Side-chain chemistry of a minibinder against a flavin reductase like domain

A surface that mixes charged side chains, exposed backbone and nonpolar patches poses a chemical problem: a binder must cover the greasy parts while replacing the hydrogen bonds that buried polar groups once made with water. Here that surface belonged to a bacterial flavin reductase like domain-containing protein, and the binder was an 83-residue miniprotein. All structures and outcomes below were computed, not measured.

Target sequence: MMKIHNLPEAYAKVHLPSKVAMAVTVKPDGNFNLITLEWFMRTSIAPPMFAISIGHSRYSYDCLQDNRYFNLVFPGSTQKQLLTLAGSQSGRDVDKFSAGQVSSFPGKLKKLPILKDAVACFECEVLSQVKSGDHTIFVGEVKYSWSNDDEDLFFFPKKAD

Starting binder sequence: GYNIDKVYDFEGGDFFDEVKKLIKKYAKSQGIEITNPKQHFEVMNKVLNVVTTEDYEKLKKKDPELAKEILDWYKQYFEEDLQ

Folding the sequences together gives this model.
């Protein structure tokens, strides 16, 4: 029966299954950060674009204000620990590429790392941003895209009953 | 000071809320006070790995309710790793 609910209980009905991604950004010192997010979407075919929604308190928000590039990374099934590390700790405190023993090589756009164990990676240049309450939506054009035939996509599955 | 509630770098739903709760419960169960990033990382890795190691039986004896909670969470997200 359709009934009125508070937002968290209503959202609990629909938030899984969910794709999950990571975003690579550039820190002020020129090294790289990694954030885990479910809040992204494809926003354009021509030019190809992705948007990511980043909270104003996140270190990655500061990184994107300083440097208008991100790699959107769709994780492989072997990246569960990295995905958990990336979302659990701030790049203010932790070098996530070192701590996560990330296997990567420089990308084509601004050398932002391409994670070898990911299923796909999209190198994006931010062209616009929109404030959305306590978040900002960063809209980036895909400049280079990468895929890996040897990895299976990790996603957050639908909860069992 | 180091605040575990303010260091998360995640946009989304339940997964990291659940992980944060388990990290806090596991640290309390083991008498660990998380005061820095290294301790946070170490406890996180223990939570992620305990159900697939021999430490699970020790956890079951010490804190069976937490052991079940971690196992159920692990099965929800990583069931194929229990093969």
């Amino acid at each position: 029966m359709m009934k009125i609910h508070n937002l968290p209980e209503a959202y609990a009905k629909v938030h899984l299954p969910s794709k999950v991604a990571m975003a690579v950004t550039v820190k002020p010192d020129g090294n790289f950060n990694l954030i885990t997010l479910e809040w992204f979407m494809r926003t354009s075919i021509a030019p190809p674009m992705f948007a990511i929604s980043i909270g104003h308190s996140r270190y990655s928000y500061d990184c994107l204000q300083d440097n208008r590039y991100f790699n959107l990374v769709f994780p492989g099934s072997t990246q569960k620990q990295l995905l958990t590390l990336a979302g659990s700790q701030s790049g203010r405190d932790v070098d996530k590429f070192s701590a996560g023993q990330v296997s990567s090589f420089p990308g084509k756009l601004k050398k932002l790392p391409i994670l070898k164990d990911a299923v796909a990676c999209f190198e994006c240049e931010v062209l616009s941003q929109v404030k959305s309450g306590d978040h900002t939506i960063f809209v980036g054009e895909v400049k280079y895209s990468w895929s890996n035939d040897d990895e299976d996509l990790f996603f957050f599955p639908k909860k069992a009953d | 000071g180091y605040n575990i509630d303010k260091v998360y770098d995640f946009e989304g739903g339940d997964f990291f809320d659940e992980v944060k709760k388990l990290i806090k419960k596991y640290a309390k169960s083991q008498g660990i006070e998380i005061t820095n990033p290294k301790q946070h990382f170490e406890v996180m890795n223990k939570v992620l790995n305990v159900v697939t190691t021999e430490d699970y039986e020790k956890l079951k004896k010490k804190d069976p309710e937490l052991a079940k909670e971690i196992l159920d969470w692990y099965k929800q997200y990583f069931e194929e790793d229990l093969q």

Each design was built from the best design so far and compared with it. The first changed Phe78, in the binder's fourth helix, which lay against target Lys80 and Phe154. Predicted affinity for the Phe78→Asp variant went down. No reliable bound structure emerged, but a short carboxylate was presumably a poor substitute for a ring on this nonpolar surface.

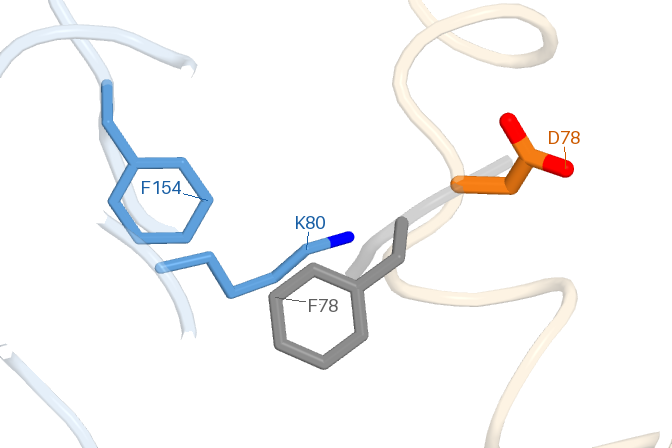
Phe78→Asp, with the old side chain gray, the new one orange, and target Lys80 and Phe154 blue. In every panel, a dashed line is a polar contact in that particular model; the text counts only contacts that most of the models share.

Glu11→Gly altered a binder loop residue whose backbone paired with target Thr36 and Glu38. The glutamate touched target Leu37, Trp39 and Ile54, formed a salt bridge with Arg58, and hydrogen-bonded to His135 and the Gly55 backbone. The computed call was far worse. The complex could not be modelled with confidence, plausibly because glycine both removed the side-chain contacts and loosened the loop.

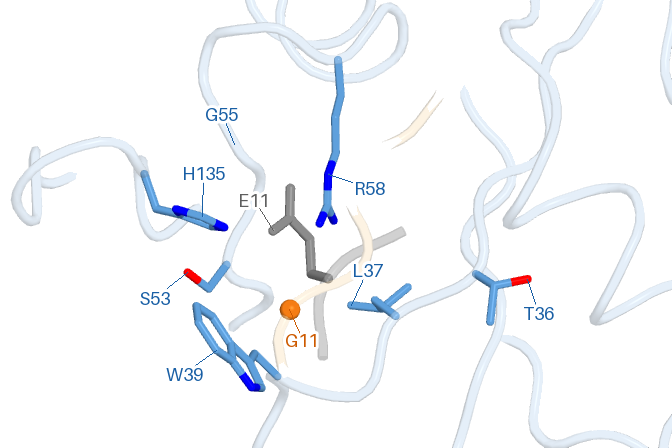
Glu11→Gly among target residues including Trp39, Gly55, Arg58 and His135.

In the binder's first helix, Phe16 covered target Thr36, Leu83, Thr84, Gly87 and Ser88. With Phe16→Ser, the binder was predicted to hold the target far less firmly. Its placement became uncertain, and serine was probably too small and polar to cover that patch.

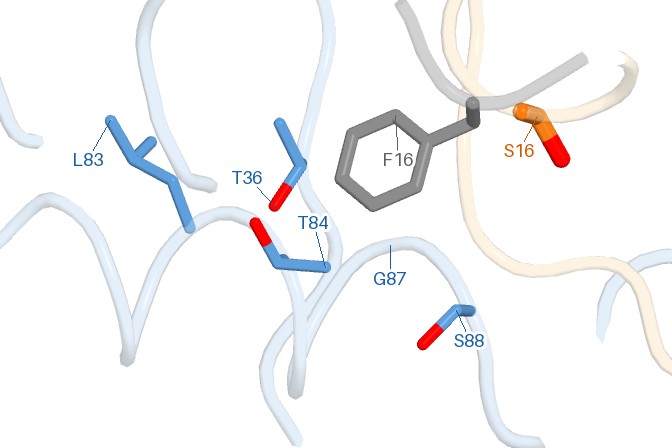
Phe16→Ser with target Thr36, Leu83, Thr84, Gly87 and Ser88.

Binder loop residue Asp9 touched target Ile35, paired its backbone with Thr36 and Gly87, and formed a salt bridge with Lys96. The predicted affinity conferred by Asp9→Glu exceeded that of the starting design, and the change was kept. Glu9 exchanged target Lys96 for Arg92, reached Arg58, Tyr59 and Ser90, and hydrogen-bonded to the Tyr59 backbone. One extra methylene apparently brought the same charge within reach of more partners.

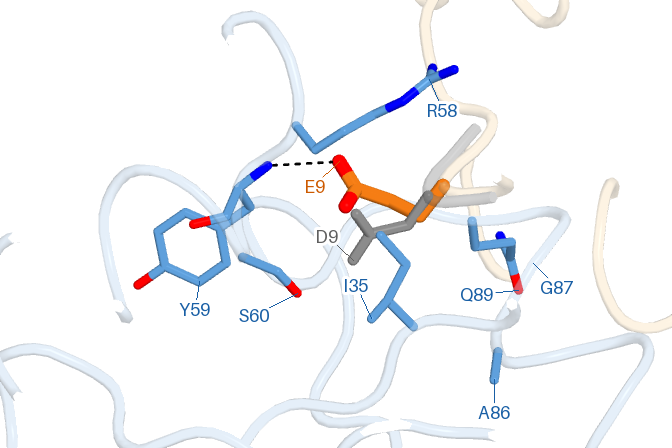
Asp9→Glu near target Ile35, Arg58, Tyr59 and Gly87.

Glu9→Tyr/Phe15→Val replaced that glutamate together with a ring in the binder's first helix that rested on target Phe156. With both introduced, the predicted verdict for binding was severe impairment. No dependable complex resulted. The lost charge, the bulk of tyrosine or the shorter reach of valine could each have contributed.

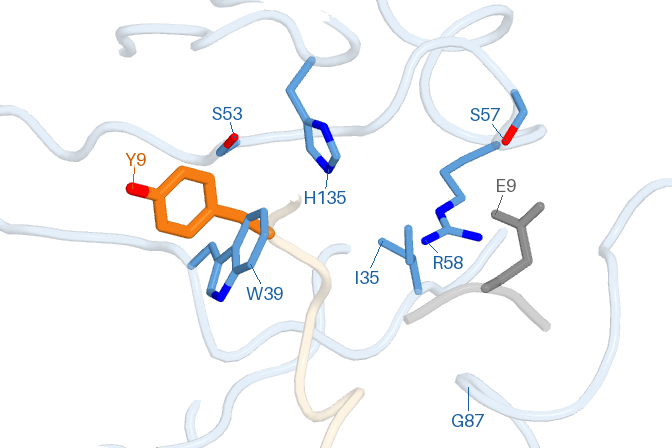
Glu9→Tyr, laid onto the earlier design's pose, near target Ile35, Trp39, Arg58 and His135.

Phe16→Ser was then tried with Glu9 present, the ring still lying across target Thr36, Leu83, Thr84, Gly87 and Ser88. Predicted affinity fell. Ser16 made no lasting contact, and although binder Glu9 found new hydrogen bonds to target Asn33, Ser60 and Gly91, these seemingly could not make up for the missing ring.

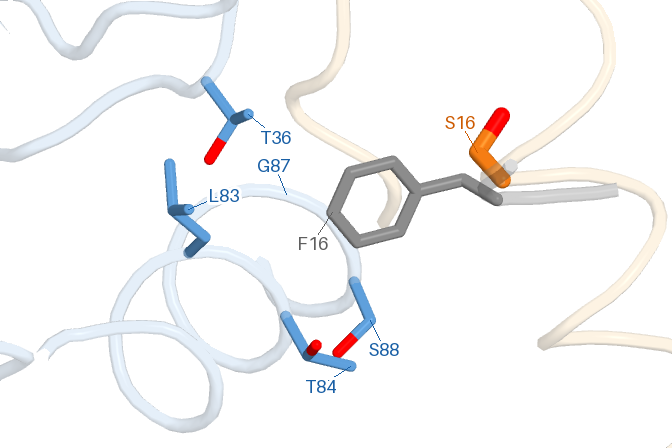
Phe16→Ser beside target Thr36, Leu83, Thr84, Gly87 and Ser88.

Next came Phe10→Gln/Asn45→Arg. Binder Phe10 touched target Thr36, Leu37, Glu38 and Phe156, with its backbone bonded to Arg58, while Asn45, in the binder's second helix, only grazed target Gln81. The prediction came out far worse. Gln10 kept the backbone bond but otherwise met only target Thr36 and Gly87, Arg45 remained peripheral, and Glu9 lost its bridge to target Arg92. Losing the ring was a plausible cause, though neither change was tested alone.

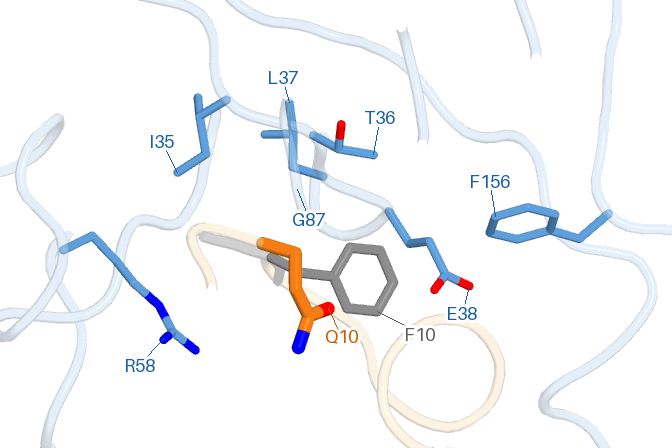
Phe10→Gln near target Thr36, Leu37, Glu38, Arg58 and Phe156.

Binder loop residue Tyr8 leaned on target Ser88 and bonded through its backbone to Arg58. With Tyr8→Phe, the binder was predicted to hold the target more firmly, and the change was carried forward. Phe8 made the same contacts, so the hydroxyl appeared dispensable. Elsewhere, Glu9 gained a hydrogen bond to target Ser90 and binder Asp81 regained a salt bridge to target Lys80, but other loop contacts disappeared, leaving the cause unclear.

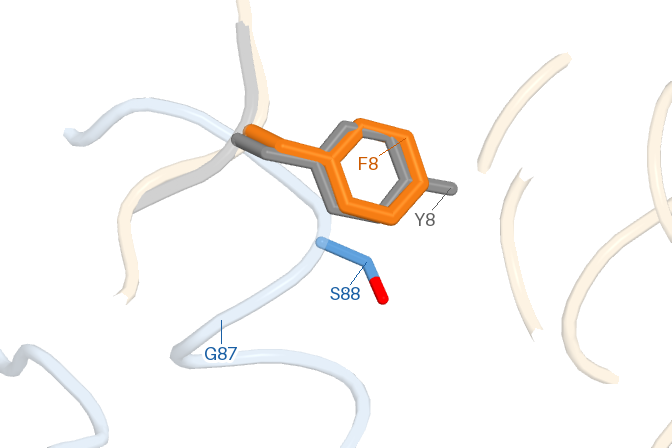
Tyr8→Phe with target Gly87 and Ser88.

Binder Gly12 only brushed target Glu38 and Trp39. The modelled affinity conferred by Gly12→Phe trailed that of the best design so far by a wide margin. The ring found no stable partner, and its neighbours Glu11 and Gly13 lost their backbone bonds to target Glu38. Glycine probably allowed a loop shape that phenylalanine could not easily adopt.

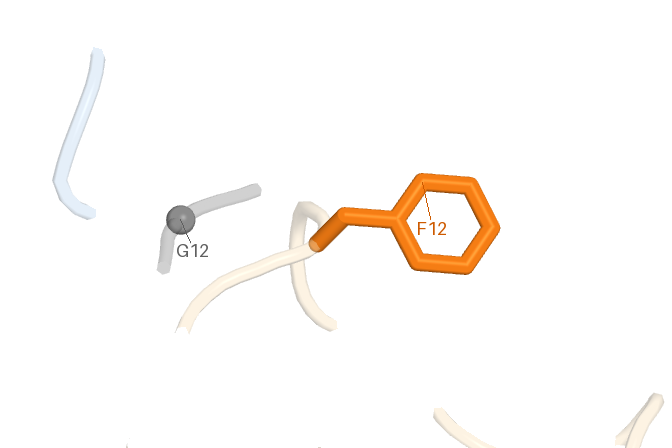
Gly12→Phe, with the old binder laid onto the new pose and no target residue close enough to draw.

Val7→Asp/Phe41→Ile altered a binder loop residue whose backbone paired with target Ser90 and a second-helix ring that touched target Leu85. The predicted verdict for binding was impairment. Asp7 added a backbone bond to target Gln89 but sat near the negative Asp93, while Ile41 contacted target Leu85, Gln89 and Val94. Binder Glu9 lost its bonds to target Ser90 and Arg92. Repulsion between the aspartates may have unsettled the loop, although the paired changes left this unproven.

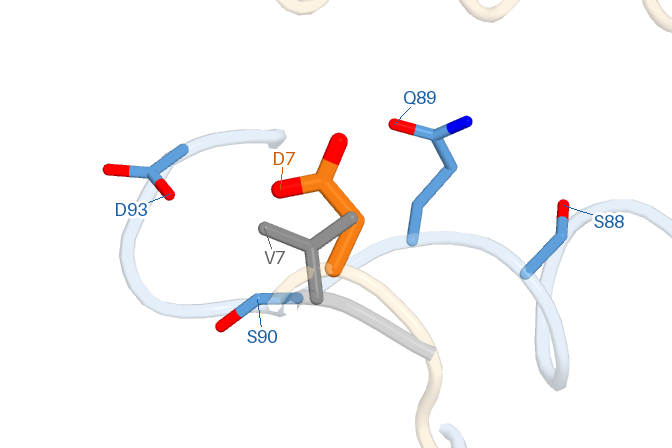
Val7→Asp with target Ser88, Gln89, Ser90 and Asp93.

Phe10→Tyr/Phe41→Ile followed. By this stage Phe10 offered only its backbone bond to target Arg58, and Phe41 still lay on target Leu85. Predicted affinity went up, and both changes were kept. Tyr10 added contact with target Gly87, and Ile41 touched target Leu85 and Gln89. Binder Phe15, Pro37 and His40 also gained interactions with target Thr84, Val94 and Gln89, respectively, suggesting that the helices sat more snugly. Neither change could be credited alone, but Ile41 was evidently compatible with a gain, which cast further suspicion on the earlier Asp7.

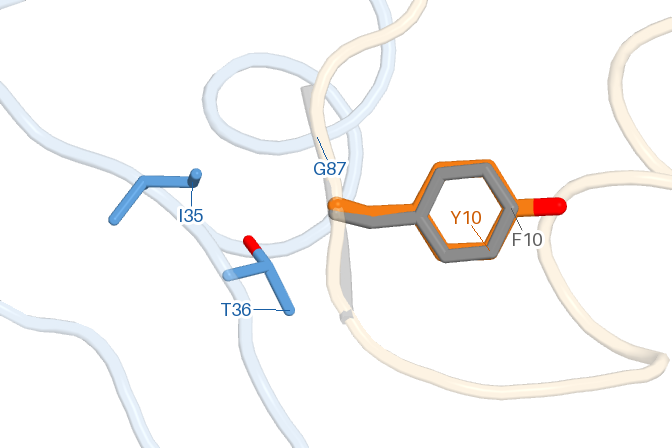
Phe10→Tyr with target Ile35, Thr36 and Gly87.

Asp14→Asn neutralized a residue in the binder's first helix that touched and hydrogen-bonded to target His15. The computed call was no real difference, and Asp14 stayed. The amide preserved both interactions, so this contact seemed not to need a charge.

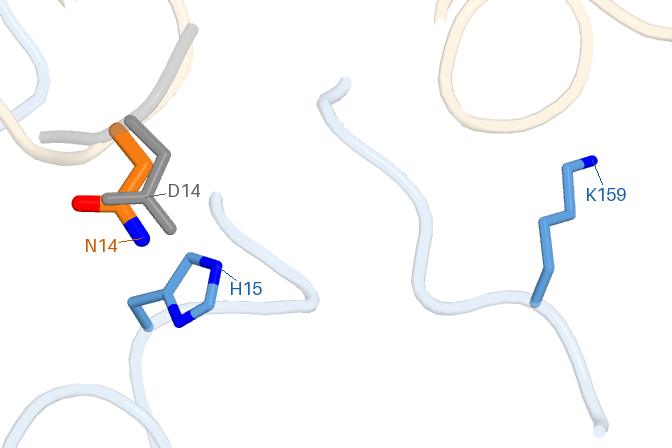
Asp14→Asn with target His15 and Lys159.

Binder Glu11 still lay against target Leu37, Trp39 and Ile54, with its carboxylate engaging Gly55, Arg58 and His135. With Glu11→Met, the binder was predicted to grip the target much less firmly. Methionine retained the backbone pairing and the contacts with the three nonpolar residues, but lost all three polar partners. Taken with the glycine result, this suggested that filling the pocket was not enough without the carboxylate.

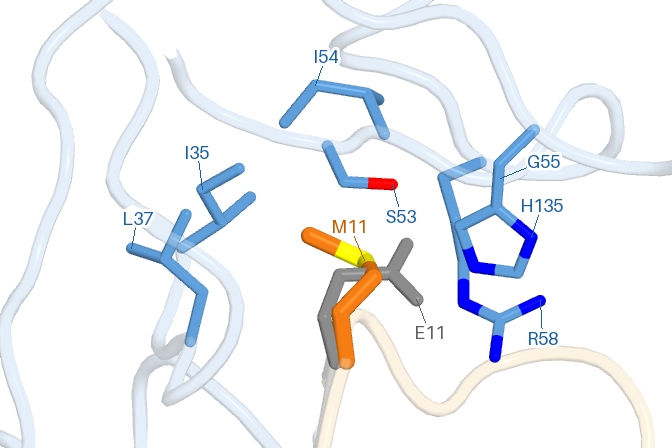
Glu11→Met near target Leu37, Ile54, Gly55, Arg58 and His135.

Binder Tyr10 touched target Gly87 and bonded through its backbone to Arg58, while binder Phe78 rested on target Lys80 and Phe154. The expected affinity conferred by Tyr10→His/Phe78→Tyr fell short of that of the best design so far. Both new residues kept the same partners, so the contacts did not explain the decline.

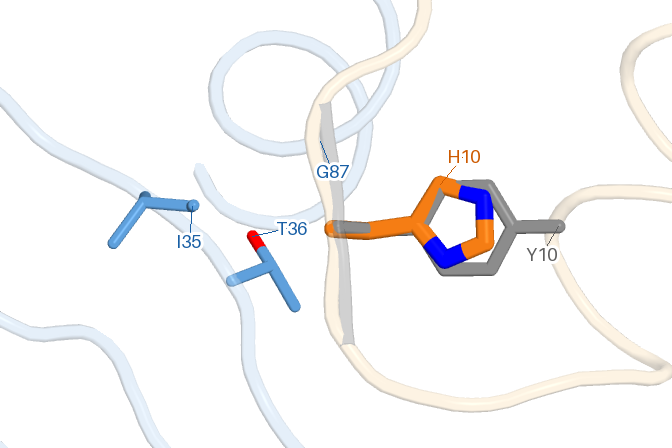
Tyr10→His with target Ile35, Thr36 and Gly87.

Val7→Ser returned to the binder position whose backbone paired with target Ser90. The predicted verdict for binding was essentially no change, and valine remained. Serine kept the pairing and added a hydrogen bond to the backbone of target Ser88, which perhaps merely replaced one to water.

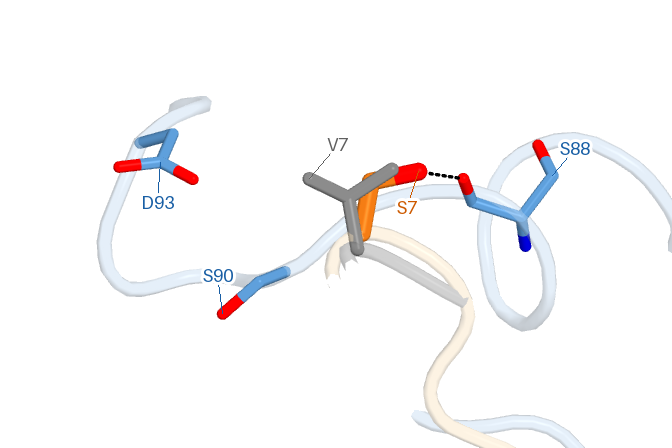
Val7→Ser with target Ser88, Ser90 and Asp93.

Val7→Leu lengthened the side chain at that same backbone link to target Ser90. Predicted affinity dropped sharply. The link survived, and the contacts offered no explanation. Since serine was tolerated, room at this position may have been limited.

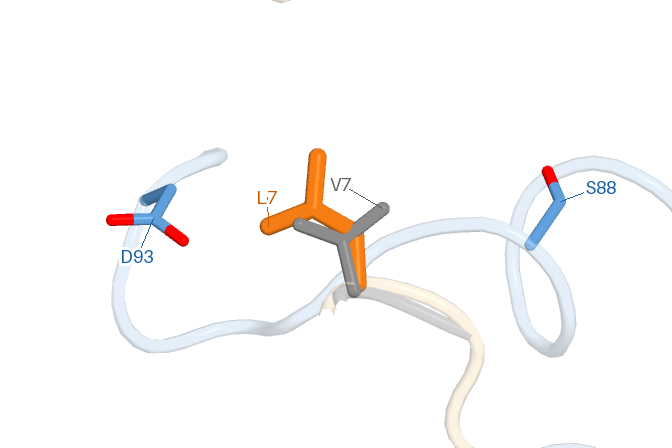
Val7→Leu with target Ser88 and Asp93.

The best design overall carried Tyr8→Phe/Asp9→Glu/Phe10→Tyr/Phe41→Ile. It was predicted to bind far better than the start, and its interface was modelled with confidence.

Final binder sequence: GYNIDKVFEYEGGDFFDEVKKLIKKYAKSQGIEITNPKQHIEVMNKVLNVVTTEDYEKLKKKDPELAKEILDWYKQYFEEDLQ

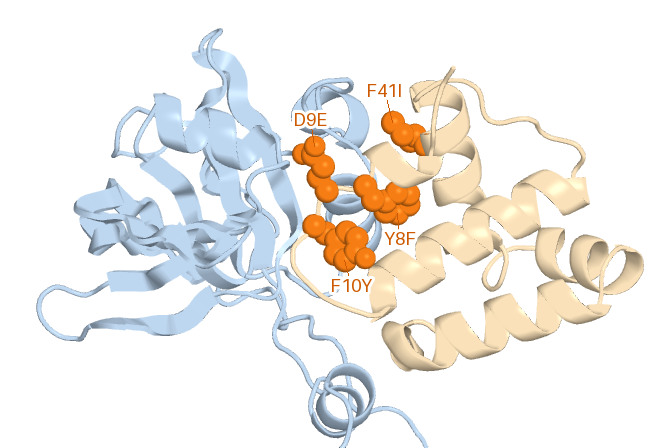
The whole final complex, with the target pale blue, the binder pale orange, and side chains that differ from the start as orange spheres.

The predictions favored a binder whose loop, from position 7 to 13, bonded to the target backbone and presented two glutamates: Glu11 to target Gly55, Arg58 and His135, and Glu9 to target Tyr59, Ser90 and Arg92. Around these they favored valine or serine at binder position 7, phenylalanine at 8 and glycine at 12, with Tyr10 and Ile41 supported as a pair. On the helices they favored Phe16 over target Thr84 and Gly87, and Phe78 against target Lys80 and Phe154, while binder position 14 accepted either aspartate or asparagine. They disfavored removing the carboxylate at 11, putting small polar residues at 16 or 78, adding bulk at 7 or 12 and, less certainly, placing a negative charge beside target Asp93.